Varying a nanobody against an insect single-stranded DNA-binding protein

The surface this nanobody covers is built mostly from beta strands, with a few loop residues alongside. It mixes aromatic side chains, exposed backbone and positively charged lysines and arginines. It belongs to a single-stranded DNA-binding protein from Pterygota, the winged insects.

Target sequence: MFSSVAKTLLRNGTYRSYCTDPSRIEKTVNSVTLLGRVGADPQRRGNEDHPVVMFSVATHSNYKYESGDWMQKTDWHRVVVFKPGLRDAVMSYLKKGQRTMITGKITYGEITDQEGKQRGTCSIIADDVIFLQS

Starting nanobody: ELQLVESGGGLVQAGGSLTVSCAASGFTISDYAMGWSRQAPGKERELVAGILFGWGTDYADTVKGRFTISRDNAKNTLYLQMNSLKPEDTAMYYCARLEFDLEIFRPTPDYWGQGTQVTVSG

The predicted pose of the binder on its target:
Amino acid sequence: MFSSVAKTLLRNGTYRSYCTDPSRIEKTVNSVTLLGRVGADPQRRGNEDHPVVMFSVATHSNYKYESGDWMQKTDWHRVVVFKPGLRDAVMSYLKKGQRTMITGKITYGEITDQEGKQRGTCSIIADDVIFLQS
Amino acid sequence: ELQLVESGGGLVQAGGSLTVSCAASGFTISDYAMGWSRQAPGKERELVAGILFGWGTDYADTVKGRFTISRDNAKNTLYLQMNSLKPEDTAMYYCARLEFDLEIFRPTPDYWGQGTQVTVSG
């Protein structure tokens, strides 16, 4: 299995072709901004070696049914804070019902529920949390 | 002492409308998420409508477009307007105070009223 890879590595040519510099990996953007309200007081999760703070943010949108009635839809976003100073600030100052703005990035994972079934998750890893007055 | 007292239930014909209400005492409803749950015979209790801190609403798919949750903060009272009622809407309807549960990641009731019966004949 390793013969072709080993041959390539051992056959150092005298001709240097253009190599892909690791710093030239294609750039992407993953950026999320939320402005909404906190659903419950933030909670510490994880352990001493990997501490994290978690909270929820509600955002809503309005849309009109064909009946002519206006309806509101609420979406809940899981926000996770890894930055040490930001974790402490969130735990000290962010409270249920408070208006806040989150900047960060979206991530996806899986969790195992109490019944042993895997479920997909979506989380926002916070870069910053801005505490707004109500 | 905390109390949630539902009223306004009754018998209604399919296609009809009914409003149930919930008078709260011992706390200010505008400080909390509030909701309506229902339990049909032989079924688990389900949250059908919620209102968040006076600004956000959400509904179960089975009632969207037919039910409207609202509140009157001056009267500390929660309402559920139910239109286009179906026999499947027959249930005991409970007013609930909600807290967001970070573990299951949804609003969950932490306090309930006694319920009011809604029966839809068809």

Every structure here is computed, and every gain, loss or lack of change is an estimate rather than a measurement. Residues are numbered sequentially along each chain, not by an antibody scheme. Each round makes one or two substitutions in the binding loops (CDRs) of the incumbent, the best design so far, and is judged against it.

1. What does F105Y do in CDR3? Prediction: a large loss. The binder's F105 lies against target strand residues S56, W76, H77 and R78, and with tyrosine there the model cannot place the nanobody reliably. The only addition is a hydroxyl, which suggests that this site lacks either the room or a hydrogen-bond partner for it.

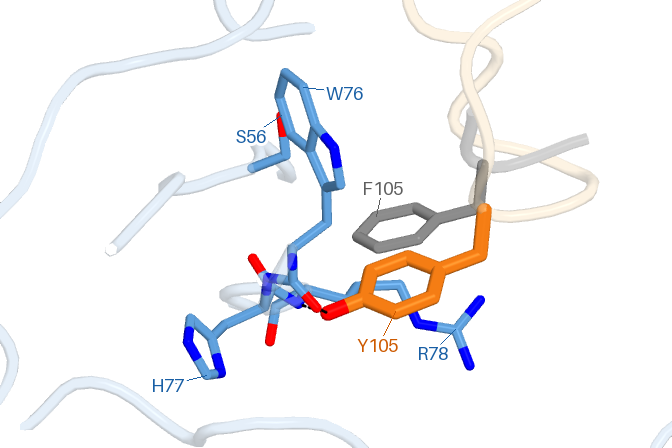
F105Y beside target S56, W76, H77 and R78, with the old side chain gray, the new one orange and target residues blue. Dashes in these pictures mark polar contacts in a single prediction; the text follows the consensus of the predictions, so the two can differ.

2. How does Y32D+F105S, spanning CDR1 and CDR3, fare? Prediction: binding is weaker. The binder's D32 forms a salt bridge with target K96, but S105 only grazes target R78 and C122. Binder residues 102 and 103 gain backbone hydrogen bonds to R78, while F100 leaves target G39 and A40. The new polar contacts probably cannot make up for the lost aromatic packing.

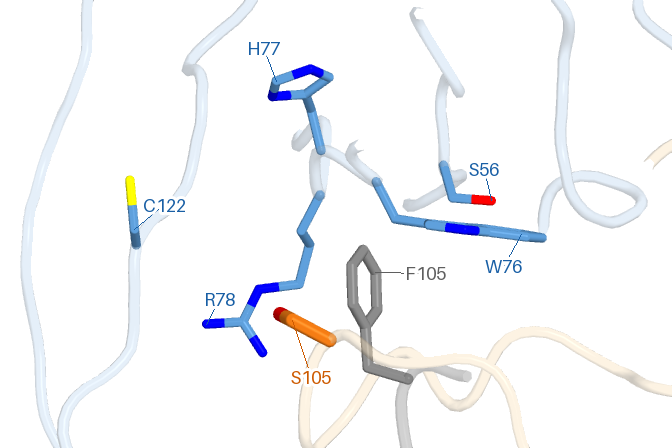
F105S with target S56, W76, H77, R78 and C122.

3. What follows from W55E+E103W, in CDR2 and CDR3? Prediction: the pair is strongly deleterious. In the incumbent, W55 rests on target R37, A58 and H60, while E103 just reaches target R45. The variant has no dependable modelled arrangement, so contacts cannot tell us which substitution is responsible.

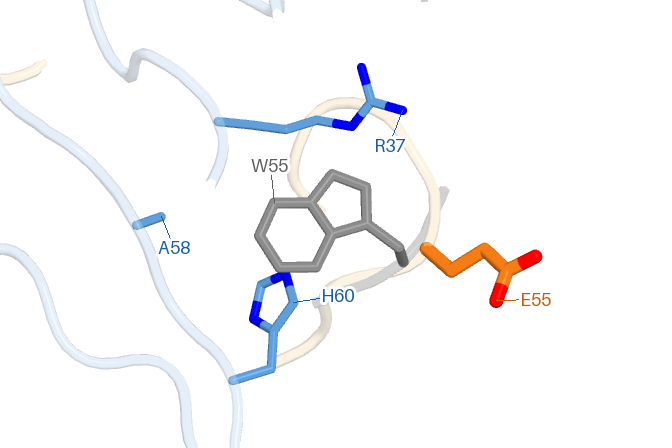
W55E with target R37, A58 and H60.

4. What happens with F53G in CDR2? Prediction: the nanobody is less likely to bind. The binder's F53 ring covers target K96 and G97, whereas glycine makes no lasting contact. A new backbone hydrogen bond from binder W55 to target H60 apparently does not repay the loss of that nonpolar cover.

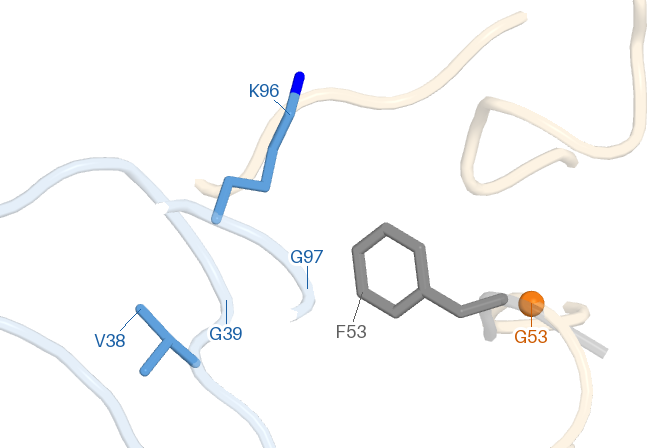
F53G with target V38, G39, K96 and G97.

5. What happens with W55G, also in CDR2? Prediction: a gain, and this variant becomes the incumbent. Glycine gives up the tryptophan's packing on target R37, A58 and H60 and its backbone hydrogen bond to target Q72. Binder L52 shifts from target T74 to H60, and binder F100 loses target A40. These contacts do not readily explain the improvement; perhaps glycine lets the loop settle with less strain.

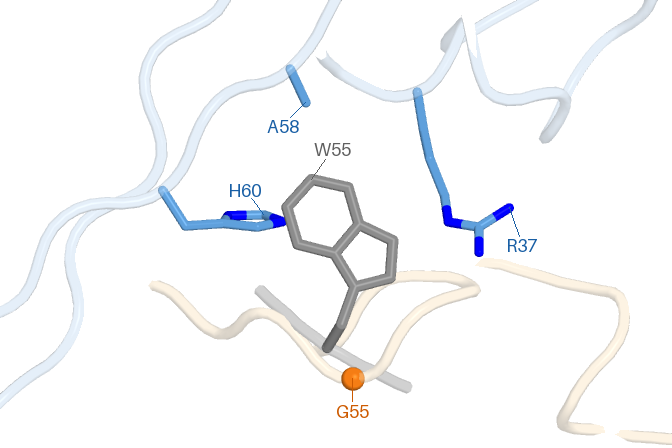
W55G with target R37, A58 and H60.

6. How does F105D compare with the new incumbent? Prediction: binding is much weaker, with no trustworthy placement of the nanobody. Aspartate might seem a partner for target R78, but it removes the ring that also meets target S56, W76 and H77. Burying a short, charged side chain in that space is probably costly.

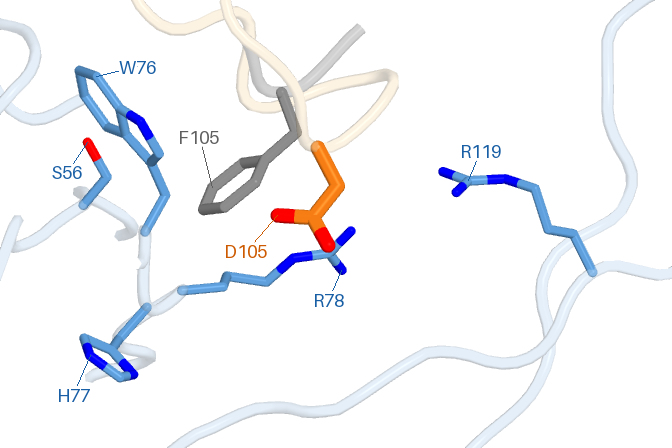
F105D with target S56, W76, H77, R78 and R119.

7. What is the effect of Y32D+D58Y, in CDR1 and CDR2? Prediction: the pair is expected to reduce affinity. Binder D32 again pairs with target K96, but Y58 only brushes target T74, where aspartate sat closely. Binder L52 also loses target H60, while L102 picks up target M54. The bulky tyrosine may fit poorly beside the strand, though it is not tested alone.

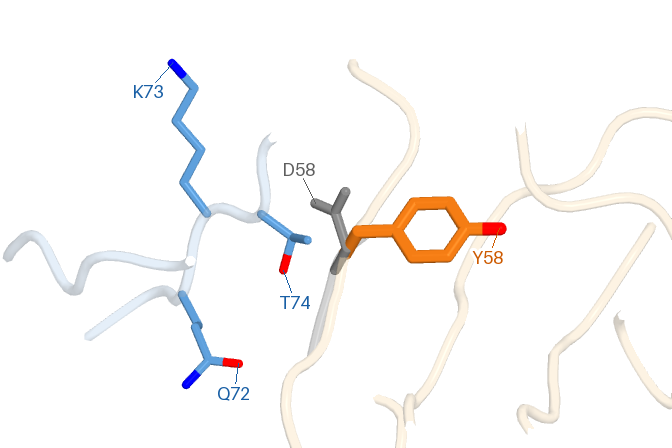
D58Y with target Q72, K73 and T74.

8. Where does F53T+E103Q leave the design? Prediction: a loss. The incumbent's F53 lies over target R37, K96 and G97, and its E103 now forms a salt bridge with target R45. Threonine keeps no steady contact, and uncharged glutamine hardly meets R45. Either missing interaction could account for the decline, despite a new contact between binder L102 and target A40.

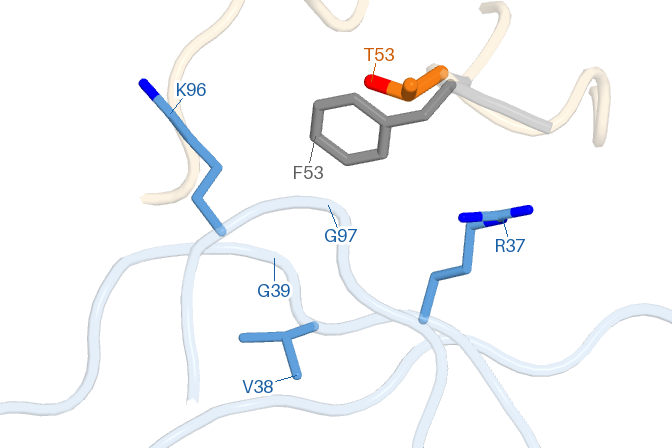
F53T with target R37, V38, G39, K96 and G97.

9. What comes of exchanging rings with F53H+F100W? Prediction: the nanobody is far less likely to bind, and the model finds no convincing complex. In CDR3, F100 fits against target G39, S56 and W76, where tryptophan may be too large. Histidine makes binder position 53 smaller and more polar. The two effects cannot be separated here.

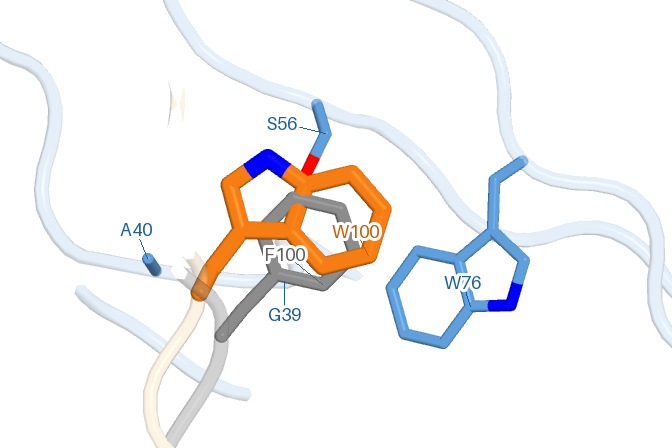
F100W with target G39, A40, S56 and W76.

10. How does Y32D+L102M, in CDR1 and CDR3, fare? Prediction: binding is stronger, and both substitutions are carried forward. Binder Y32 scarcely touches target K96, whereas D32 forms a salt bridge with it. At binder position 102, leucine contacts target Q43 and F55, and methionine contacts target M54 and F55. Its flexible chain may follow this nonpolar patch better. The same salt bridge appears in two losing pairs, so it does not guarantee a gain, and the credit stays with the combination.

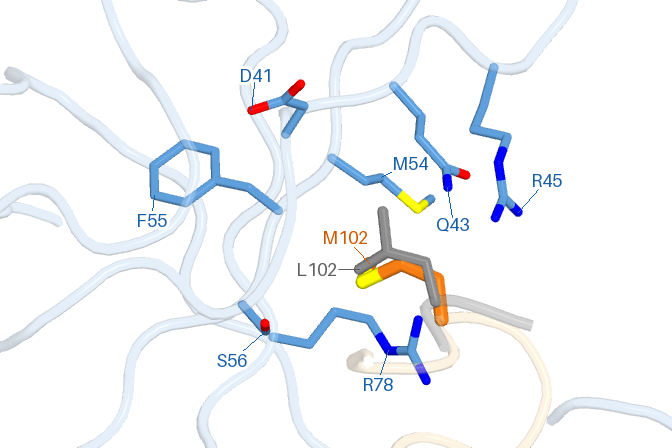
L102M with target D41, Q43, R45, M54, F55, S56 and R78.

11. What does L52Y+T57S do within CDR2? Prediction: the pair is beneficial and joins the incumbent. Binder L52 leans only on target W76 at this stage, while tyrosine spans target H60, T74 and W76. Binder S57 keeps the backbone hydrogen bonds to target Q72 and T74 and adds further hydrogen bonding to Q72. Broader ring packing and the polar contact may both contribute.

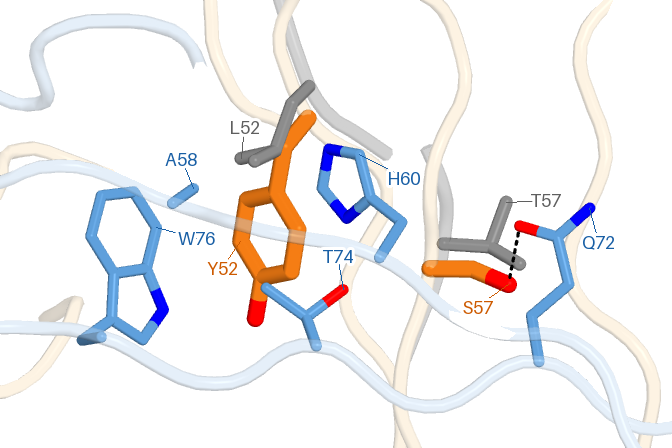
L52Y+T57S with target A58, H60, Q72, T74 and W76.

12. What follows from S57Y+M102G? Prediction: a large loss, leaving the nanobody's position unresolved. Tyrosine brings bulk to where binder S57 hydrogen-bonds with target Q72 and T74. Glycine removes the methionine side chain, which in this incumbent reaches target Q43, M54 and F55. Crowding at one site and a gap at the other are both plausible.

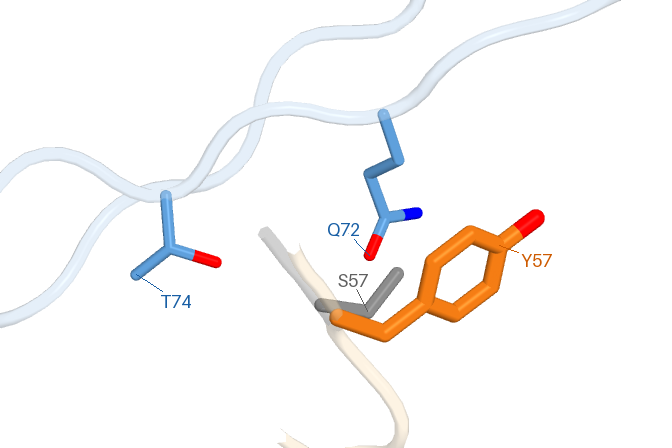
S57Y with target Q72 and T74.

13. How does S57T+F105L compare? Prediction: the pair is expected to reduce affinity sharply. Binder T57 retains the backbone bonds but loses the extra hydrogen bond to target Q72. Binder L105 holds on to target R78 alone, giving up S56, W76 and H77. Meanwhile, binder M102 moves from target Q43 toward S56 and R78, and binder Y52 leaves target H60. The lost packing suggests that being hydrophobic is not enough at position 105.

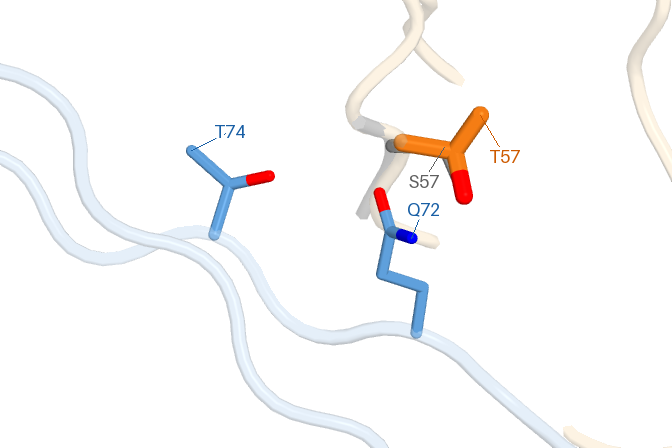
S57T with target Q72 and T74.

14. What is the effect of F53P+F105E? Prediction: binding is much weaker. Proline abandons target K96 and G97 and only skims R37 and H60. Glutamate forms a salt bridge with target R78 in place of the ring's broad contact. That charge pair seems a poor exchange for the packing of both phenylalanines.

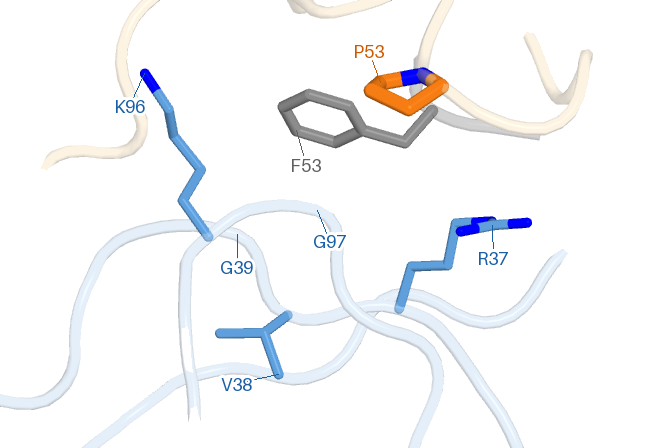
F53P with target R37, V38, G39, K96 and G97.

15. Where does S57T+E103D leave the design? Prediction: the pair is about neutral, so the incumbent stays. Here threonine preserves all of serine's hydrogen bonding to target Q72 and T74, and aspartate maintains the salt bridge to target R45. This tolerance of threonine points to F105L as the likelier cause of the loss in round 13.

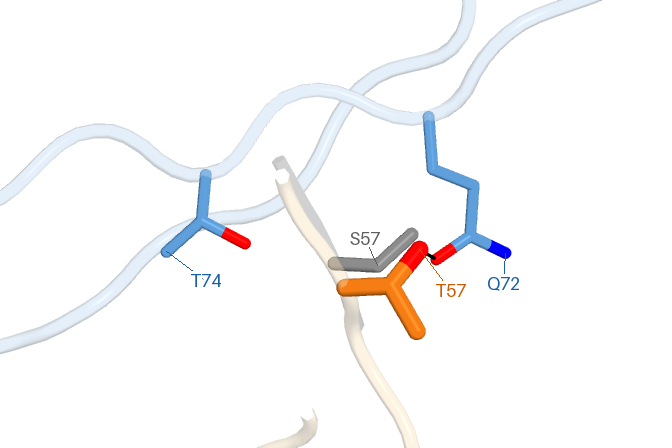
S57T with target Q72 and T74.

16. What does D58H+P107F, in CDR2 and CDR3, do? Prediction: it is strongly deleterious. Binder D58 sits against target K73 and T74, while histidine makes no stable contact. Binder F107 still meets target W76, as proline did. Elsewhere, binder Y52 loses target H60 and binder F53 gains target G39. Removing an acid near a lysine could matter, as could losing proline's restraint on the loop.

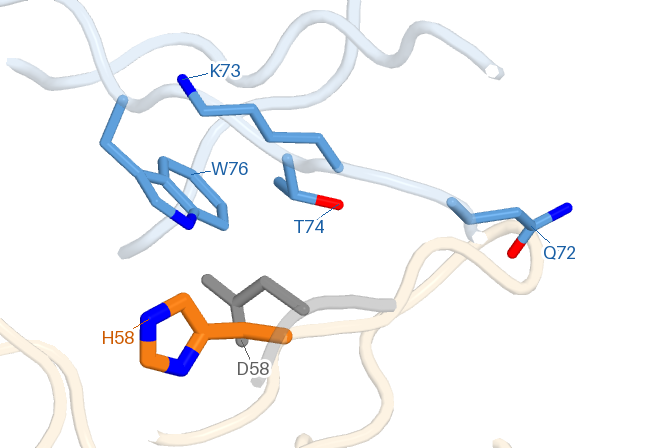
D58H with target Q72, K73, T74 and W76.

17. How does D58E+F105T fare? Prediction: the nanobody is far less likely to bind, and no reliable complex emerges. Glutamate keeps the charge beside target K73 but lengthens the side chain, while threonine removes the ring next to target W76. The other losses involving binder position 105 make F105T the stronger suspect, without clearing D58E.

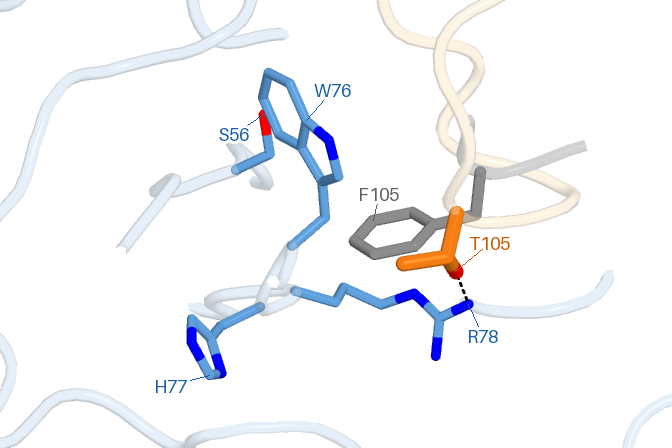
F105T with target S56, W76, H77 and R78.

The best design overall is the incumbent from round 11, carrying Y32D+L52Y+W55G+T57S+L102M. Its predicted binding is much stronger than that of the start, and its interface is modelled with confidence.

Final nanobody: ELQLVESGGGLVQAGGSLTVSCAASGFTISDDAMGWSRQAPGKERELVAGIYFGGGSDYADTVKGRFTISRDNAKNTLYLQMNSLKPEDTAMYYCARLEFDMEIFRPTPDYWGQGTQVTVSG

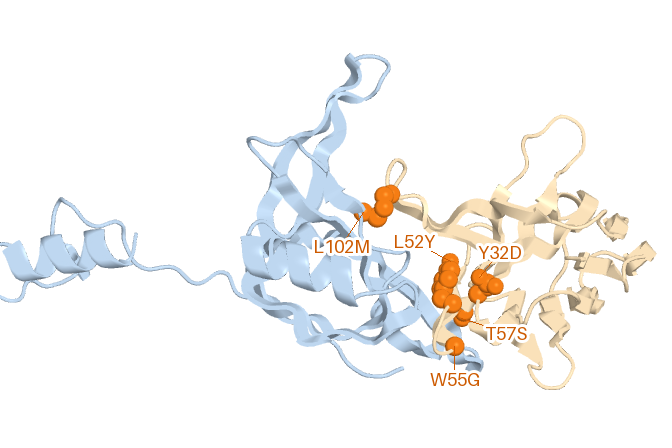
The final complex, with the target pale blue, the binder pale orange and side chains that differ from the start as orange spheres.

What does this target want from a binder? The predictions favor a cluster of rings around target W76, supplied by binder Y52, F100, F105 and P107. The evidence is firmest for phenylalanine at 105, since every variant replacing it loses, even with tyrosine. Binder F53 provides another nonpolar contact over target R37, K96 and G97, and a flexible methionine at 102 suits target M54 and F55.

Along the target strand bearing Q72 and T74, the favored binder has serine or threonine at 57 and aspartate at 58, with glycine preferred to tryptophan at nearby 55. Acidic side chains complement the target's positive charges: binder D32 and E99 pair with K96, and either glutamate or aspartate at 103 pairs with R45. Several of these preferences rest only on paired substitutions.

The predictions argue against removing the rings at binder positions 53 and 105, even in exchange for a salt bridge. More tentatively, they also disfavor added bulk at 57, 58, 100, 103 and 107.